# Recognizing a strand edge on ribosomal protein L17

An arginine projects from a helix of the target, 50S ribosomal protein L17 from Alphaproteobacteria, beside a group of aliphatic side chains and a threonine-rich strand. This surface is the site addressed by an antibody Fv. Every structure and outcome described here comes from computation, and none has been measured in a laboratory.

Target sequence: MKHGLKQRKLNRTSSHRLALLKNLSISLIKHETITTTTEKAKELRPFIEKLVTKAKSDNLSNRKYILSKLFNNKEACQKLFF

Starting Fv: VH: QVQLVQSGAEVKKPGSSVKVSCKASGGSVSNSIISWVRQAPGQGLEWMGWIFPSFDDINYAQKFQGRVIITADESSNTAYMELNSLKSEDTAVYYCAKTDRITLSIRGKLTPERMDIWGQGTMVTVSS VL: DIVLTQTPLSLPVSLGDQASISCRSSQSLLDDYGDTYLHWYLQKPGQSPKLLIYKVSNRASGVPDRFSGSGSGTDFTLKISRVEAEDLGVYFCSQSVDGSTYTFGAGTKLELK

Computed backbone of the complex, before any changes:
Amino acid sequence: MKHGLKQRKLNRTSSHRLALLKNLSISLIKHETITTTTEKAKELRPFIEKLVTKAKSDNLSNRKYILSKLFNNKEACQKLFF
Amino acid sequence: QVQLVQSGAEVKKPGSSVKVSCKASGGSVSNSIISWVRQAPGQGLEWMGWIFPSFDDINYAQKFQGRVIITADESSNTAYMELNSLKSEDTAVYYCAKTDRITLSIRGKLTPERMDIWGQGTMVTVSS
Amino acid sequence: DIVLTQTPLSLPVSLGDQASISCRSSQSLLDDYGDTYLHWYLQKPGQSPKLLIYKVSNRASGVPDRFSGSGSGTDFTLKISRVEAEDLGVYFCSQSVDGSTYTFGAGTKLELK
């Protein structure tokens, strides 16, 4: 495991940080790319990779998981499966 | 506020190696993309490669593949470029440059877009 | 590799002139997602390059509005509406379209007549 691969939990407003990641993910799904800071990309990539992996199997459980991670954004969820 | 300070000029013989350092202040080498670009006297700019230490991601220009080694050391906040088997045509100013903005694709590809901050350059002279 | 061809290689000017520098790419610099990865750098004598314009037409922080970039596909132009002494130096175009190969044009030297 490489040093610095896991971000420290500074500024413990976890709901604010999670909201940022969800909004960035929705934008990335909608536009298929996003330009951001290297710090935000470090958090965003593993978050989005989990969603993409779930989307490889289209079933109710995976749709519910993805919706819950994306503020129930149905458009973004639907686009991720295609 | 971010500055890149490079090691001093070097004079080398053909066949030897050089290792140029690039120390960051006001930012983190580990959380940045550091590119290396060289410029032969009176010539243009030539990209050599980049490193993104946080992702263990390294990309070398094909021309330098096998001769260049780009590394980073988090504890000293320093990136390095080592060029082996030096020839007279390797005489150049070597620059490091930092990218603050990156494009991430839905497929996980990272693309550094532009080089925002440049070091002062390191002259490497290879003479017999 | 993507080849960038700059013209002219030398551009003598008087202060106050309008200047125009061309960069032509051997391949389109438009990525699969609609962005065009053409950038401009200025290297003043004895200095490191500095970012001037990114993604065709966006000025970097602190770059005066007398600098403008335009173009699409394979043909790009950097314009300076009124050349000042601080603008003298070598201008390079650069591409980063796929992130795995970066190339630079040969440079255009903006110099006094």

Numbering runs sequentially along each chain. Antibody residues are marked heavy or light, and unmarked residues belong to the target.

In the starting model, CDR-H3 lies along the strand, making backbone hydrogen bonds with E32, I34, T36 and T38. Heavy F55 and heavy L110 rest against the arginine, R45, while light Y33 covers E32 and T33. Each mutant is made from, and compared with, the best design so far, called the working design.

## 1. Heavy I102Y

If heavy I102Y is tested, it should come out far behind the working design. The isoleucine, in CDR-H3, pairs its backbone with T36 and packs against T38. With tyrosine, the complex cannot be modelled reliably. The aromatic ring may be too bulky for a position held so close to the strand.

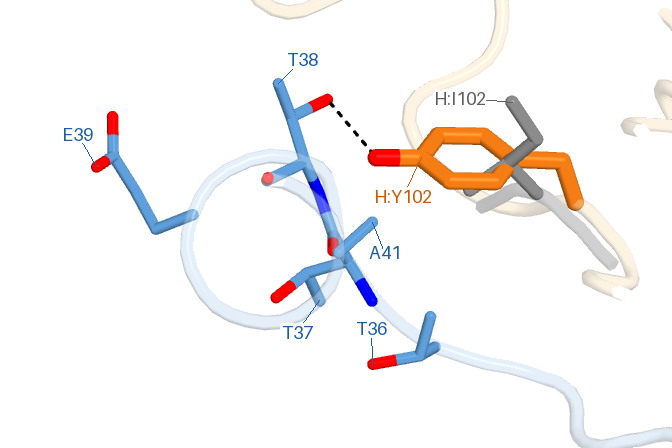
Heavy I102Y near T36, T38 and A41, with the old side chain gray, the new one orange and target residues blue. Only one of the repeated predictions is pictured each time, with dashes for its possible hydrogen bonds; only those that persist from model to model count as bonds in the text.

## 2. Heavy D100G

The heavy D100G mutant's affinity probably stays level with that of the working design. Aspartate and glycine make the same backbone hydrogen bond to T38, which suggests that the carboxylate contributes little. The aspartate stays.

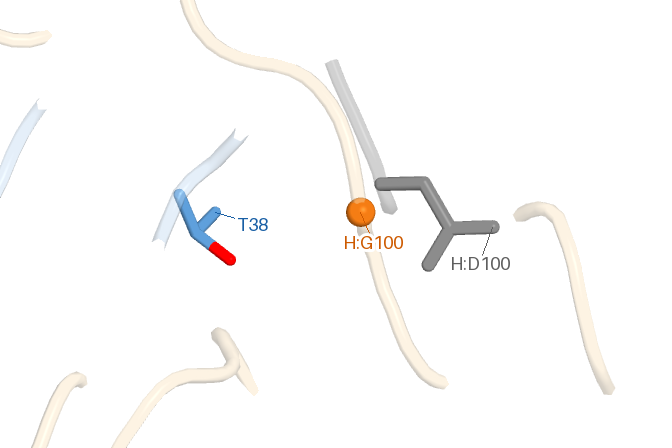
Heavy D100G beside T38.

## 3. Heavy I102V

Next to the working design, the heavy I102V mutant is predicted to bind better. Valine keeps both the backbone bond to T36 and the packing on T38, so the contacts alone do not explain the gain. One methylene smaller but still β-branched, it may fit more easily while favoring an extended backbone. The substitution is carried forward.

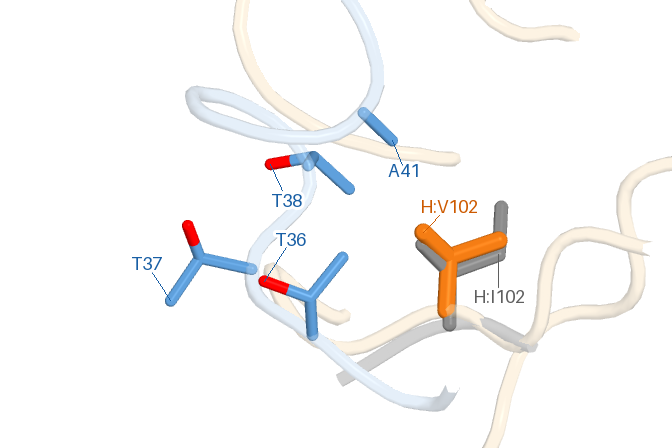
Heavy I102V with T36, T37, T38 and A41.

## 4. Heavy L104R

Consider heavy L104R, which is predicted to hurt binding severely. The leucine, further along CDR-H3, bonds through its backbone to I34 and packs against L28, L44 and R45. The arginine mutant finds no dependable placement on the target. A positive charge is probably ill suited to a greasy recess bordered by another arginine.

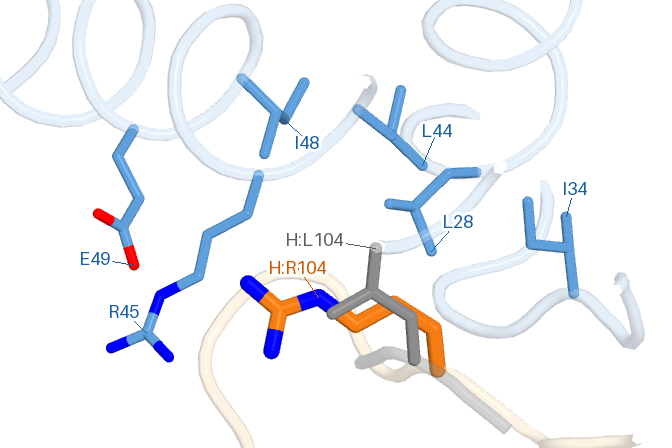
Heavy L104R among L28, I34, L44 and R45.

## 5. Heavy R101K

If heavy R101K is tested, it should fall behind the working design. This CDR-H3 arginine lies against T36, whereas lysine shifts to T37, and a salt bridge between heavy D57 and R45 disappears. Since both side chains are cationic, charge alone seems insufficient here.

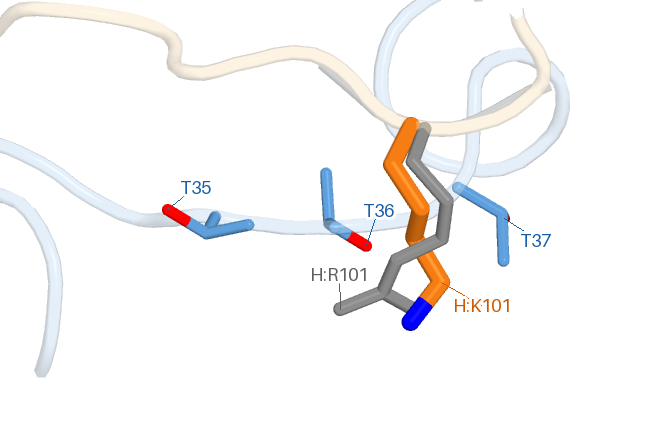
Heavy R101K alongside T35, T36 and T37.

## 6. Heavy E113N

The heavy E113N mutant's affinity probably sinks below that of the working design. The CDR-H3 glutamate packs on T35, which the shorter asparagine only grazes. Light K55 gains a hydrogen bond to T35, but the bridge from heavy D57 to R45 is lost. The glutamate's reach, or its charge, may be what matters.

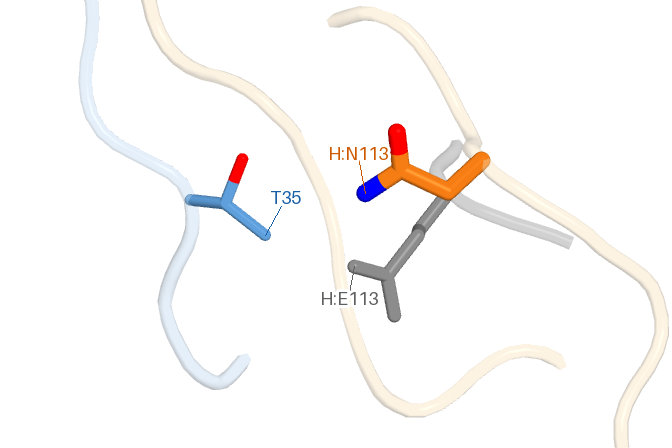
Heavy E113N next to T35.

## 7. Heavy R101Q

Against the working design, the heavy R101Q mutant is expected to bind less well. Glutamine trades the arginine's packing on T36 for glancing contact with T35, T36 and T37. That looser fit may contribute, although the contacts do not settle the cause.

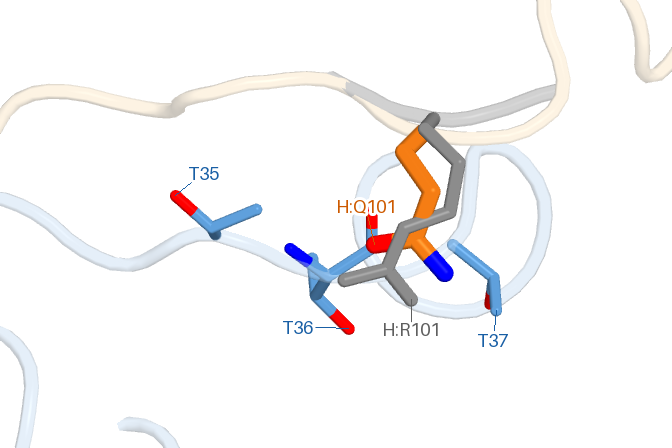
Heavy R101Q facing T35, T36 and T37.

## 8. Heavy L104I

Take heavy L104I, which leaves predicted binding essentially unchanged. Isoleucine retains the backbone bond to I34 and the packing on R45, while giving up L28 and L44. The recess appears to tolerate another aliphatic shape. The leucine stays.

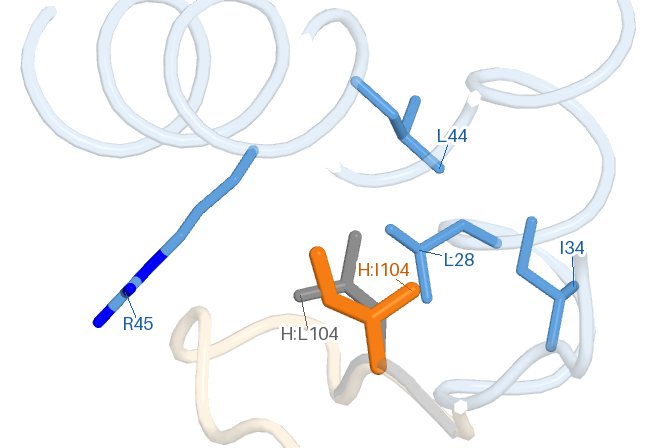
Heavy L104I with L28, I34, L44 and R45.

## 9. Heavy I106R and light V97I

If heavy I106R and light V97I are tested together, the mutant should trail the working design. Heavy I106, in CDR-H3, packs on L28, I29, E32, I48 and V52. Arginine keeps L28 and E32, including the backbone bond to E32. It adds a salt bridge to E32, a hydrogen bond to the K79 backbone and packing on L80, but abandons I29, I48 and V52.

Light 97, in CDR-L3, has no lasting target contact in either form. The new polar bonds may fail to repay the lost hydrophobic packing, though neither substitution is examined alone.

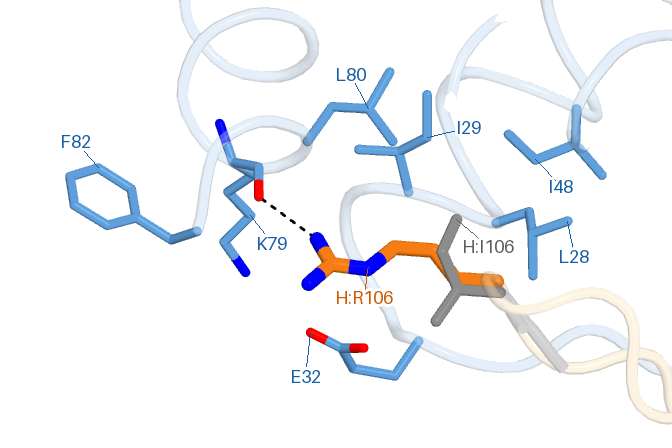
Heavy I106R amid L28, I29, E32, I48, K79 and L80.

## 10. Heavy V102Q and heavy L104S

With heavy V102Q and heavy L104S together, affinity probably drops far below that of the working design. Valine's packing on T38 and leucine's on L28, L44 and R45 give way to a complex too uncertain to interpret. Polar groups plausibly suit these nonpolar contacts poorly, but the loss cannot be divided between the substitutions.

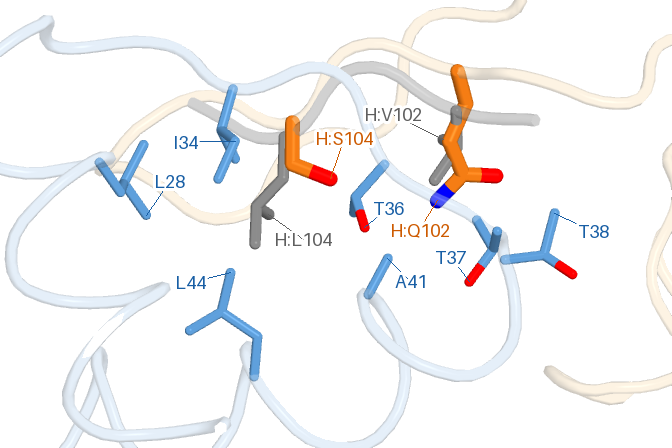
Heavy V102Q and heavy L104S near L28, I34, T36, T38 and L44.

## 11. Heavy R101G

Next to the working design, the heavy R101G mutant is predicted to bind much worse. Glycine scarcely meets T36, where arginine packs. Elsewhere, heavy F52 loses its packing on T38 and heavy N31 settles against K42. Removing the side chain may loosen CDR-H3 and disturb the neighboring loops.

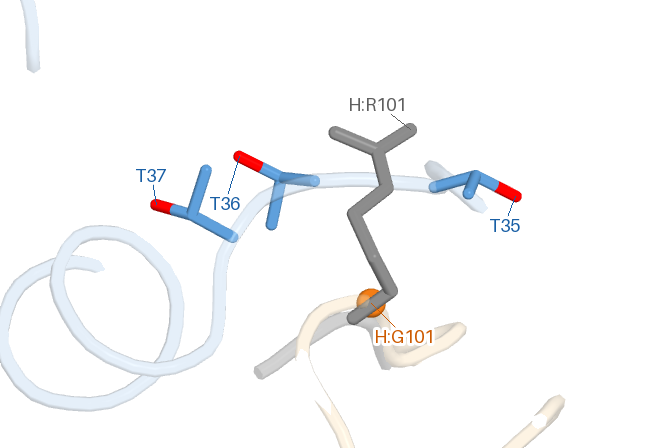
Heavy R101G beside T35, T36 and T37.

## 12. Light D35N

Consider light D35N, which is predicted to help binding. This CDR-L1 aspartate makes no persistent target contact, and asparagine merely brushes T33. Removing a negative charge in the vicinity of E32 could be favorable, though the contacts offer little evidence. The bridge from heavy D57 to R45 is lost here too, so it appears dispensable. The substitution joins heavy I102V in the working design.

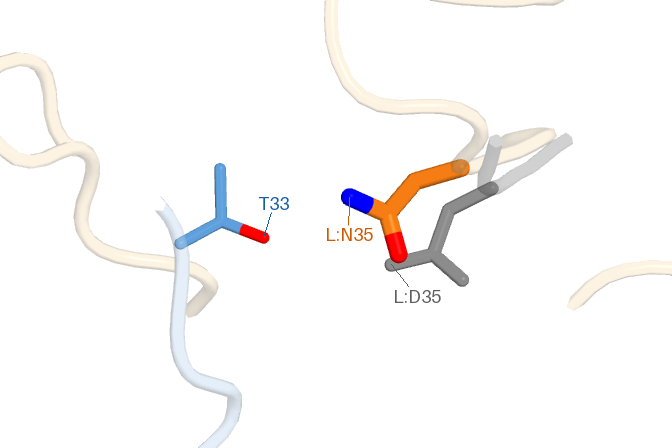
Light D35N near T33, with the old binder laid onto the new pose.

## 13. Heavy L104V

If heavy L104V is tested, it should finish about level with the working design. Valine keeps the backbone bond to I34 and the packing on L44, but no longer packs on L28 or R45. As with isoleucine, aliphatic character seems to count for more than exact shape. The leucine is retained.

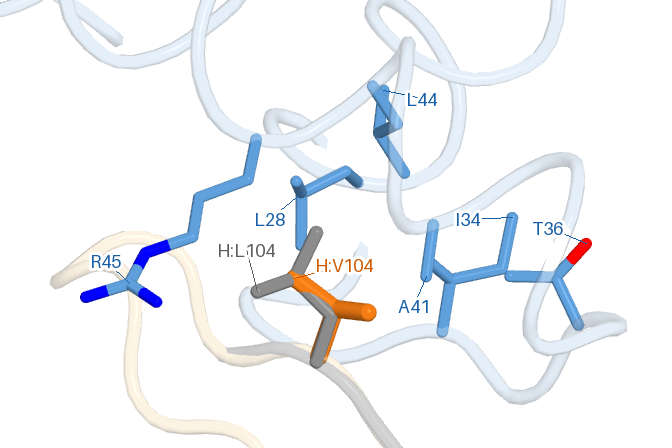
Heavy L104V among L28, I34, L44 and R45.

## 14. Heavy D100H

The heavy D100H mutant's affinity probably remains close to that of the working design. Histidine preserves the backbone bond to T38. The bridge from heavy D57 to R45 returns and heavy R101 bonds to the T35 backbone, without evident benefit. This position again appears to act through its main chain, and the aspartate is kept.

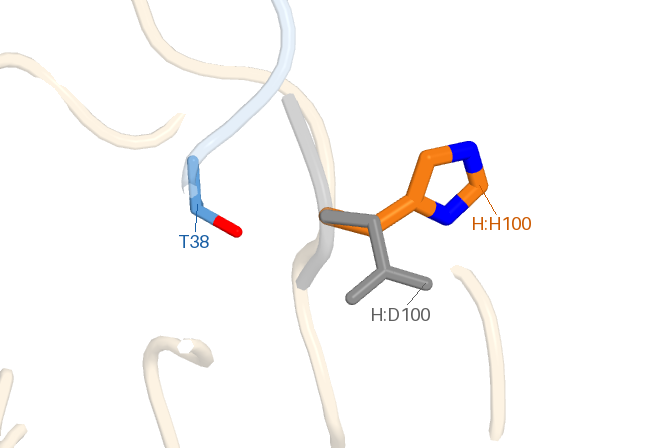
Heavy D100H beside T38.

## 15. Heavy R101N and light S96N

Compared with the working design, the mutant carrying heavy R101N and light S96N is predicted to bind better. Arginine's packing on T36 becomes faint asparagine contact with T36, T37 and T38, while heavy E113 gains packing on T35. Light 96, in CDR-L3, makes no sustained contact before or after.

The contacts do not explain the gain, and neither substitution can take sole credit. The result does show that arginine is not indispensable at heavy 101 in these models. Both substitutions are carried forward.

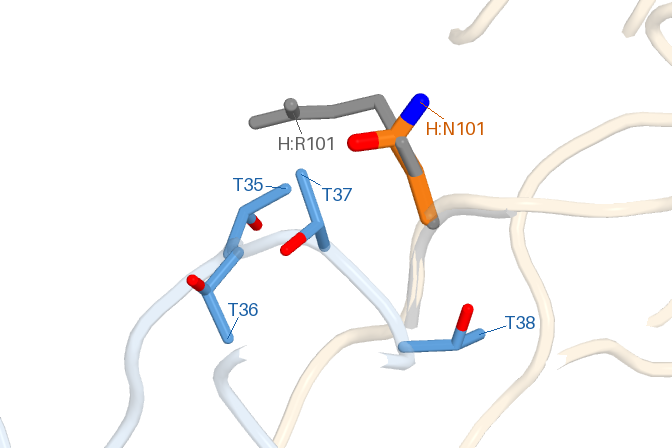
Heavy R101N along T35, T36, T37 and T38.

## What the target wants

The best design combines heavy R101N, heavy I102V, light D35N and light S96N. It is predicted to bind far better than the starting Fv, and its interface is modelled with confidence.

Final Fv: VH: QVQLVQSGAEVKKPGSSVKVSCKASGGSVSNSIISWVRQAPGQGLEWMGWIFPSFDDINYAQKFQGRVIITADESSNTAYMELNSLKSEDTAVYYCAKTDNVTLSIRGKLTPERMDIWGQGTMVTVSS VL: DIVLTQTPLSLPVSLGDQASISCRSSQSLLDDYGNTYLHWYLQKPGQSPKLLIYKVSNRASGVPDRFSGSGSGTDFTLKISRVEAEDLGVYFCSQNVDGSTYTFGAGTKLELK

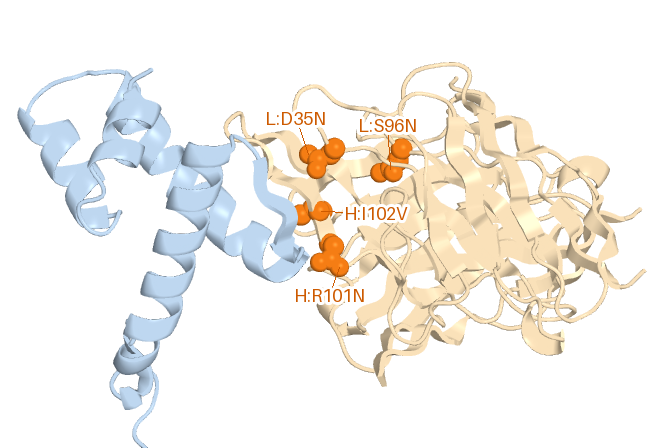
The final complex, with the target pale blue, the binder pale orange and side chains that differ from the start as orange spheres.

The predictions favor an extended CDR-H3 in which heavy 100, 102, 104 and 106 pair their backbones with T38, T36, I34 and E32, respectively. Heavy 100 accepts aspartate, glycine or histidine. Heavy 102 prefers compact valine, heavy 104 takes leucine, isoleucine or valine, and heavy 106 is best left as isoleucine against L28, I29 and I48.

Around this core, the models favor glutamate at heavy 113, reaching T35, and neutral asparagine at light 35. Asparagine at heavy 101 is supported only in company with light N96. Heavy F52, F55 and L110 and light Y33 supply flanking packing, although none is varied here.

The predictions argue against tyrosine at heavy 102, arginine at heavy 104, polar replacements at both together, and lysine, glutamine or especially glycine at heavy 101. They give no encouragement to trading hydrophobic packing for a salt bridge at heavy 106.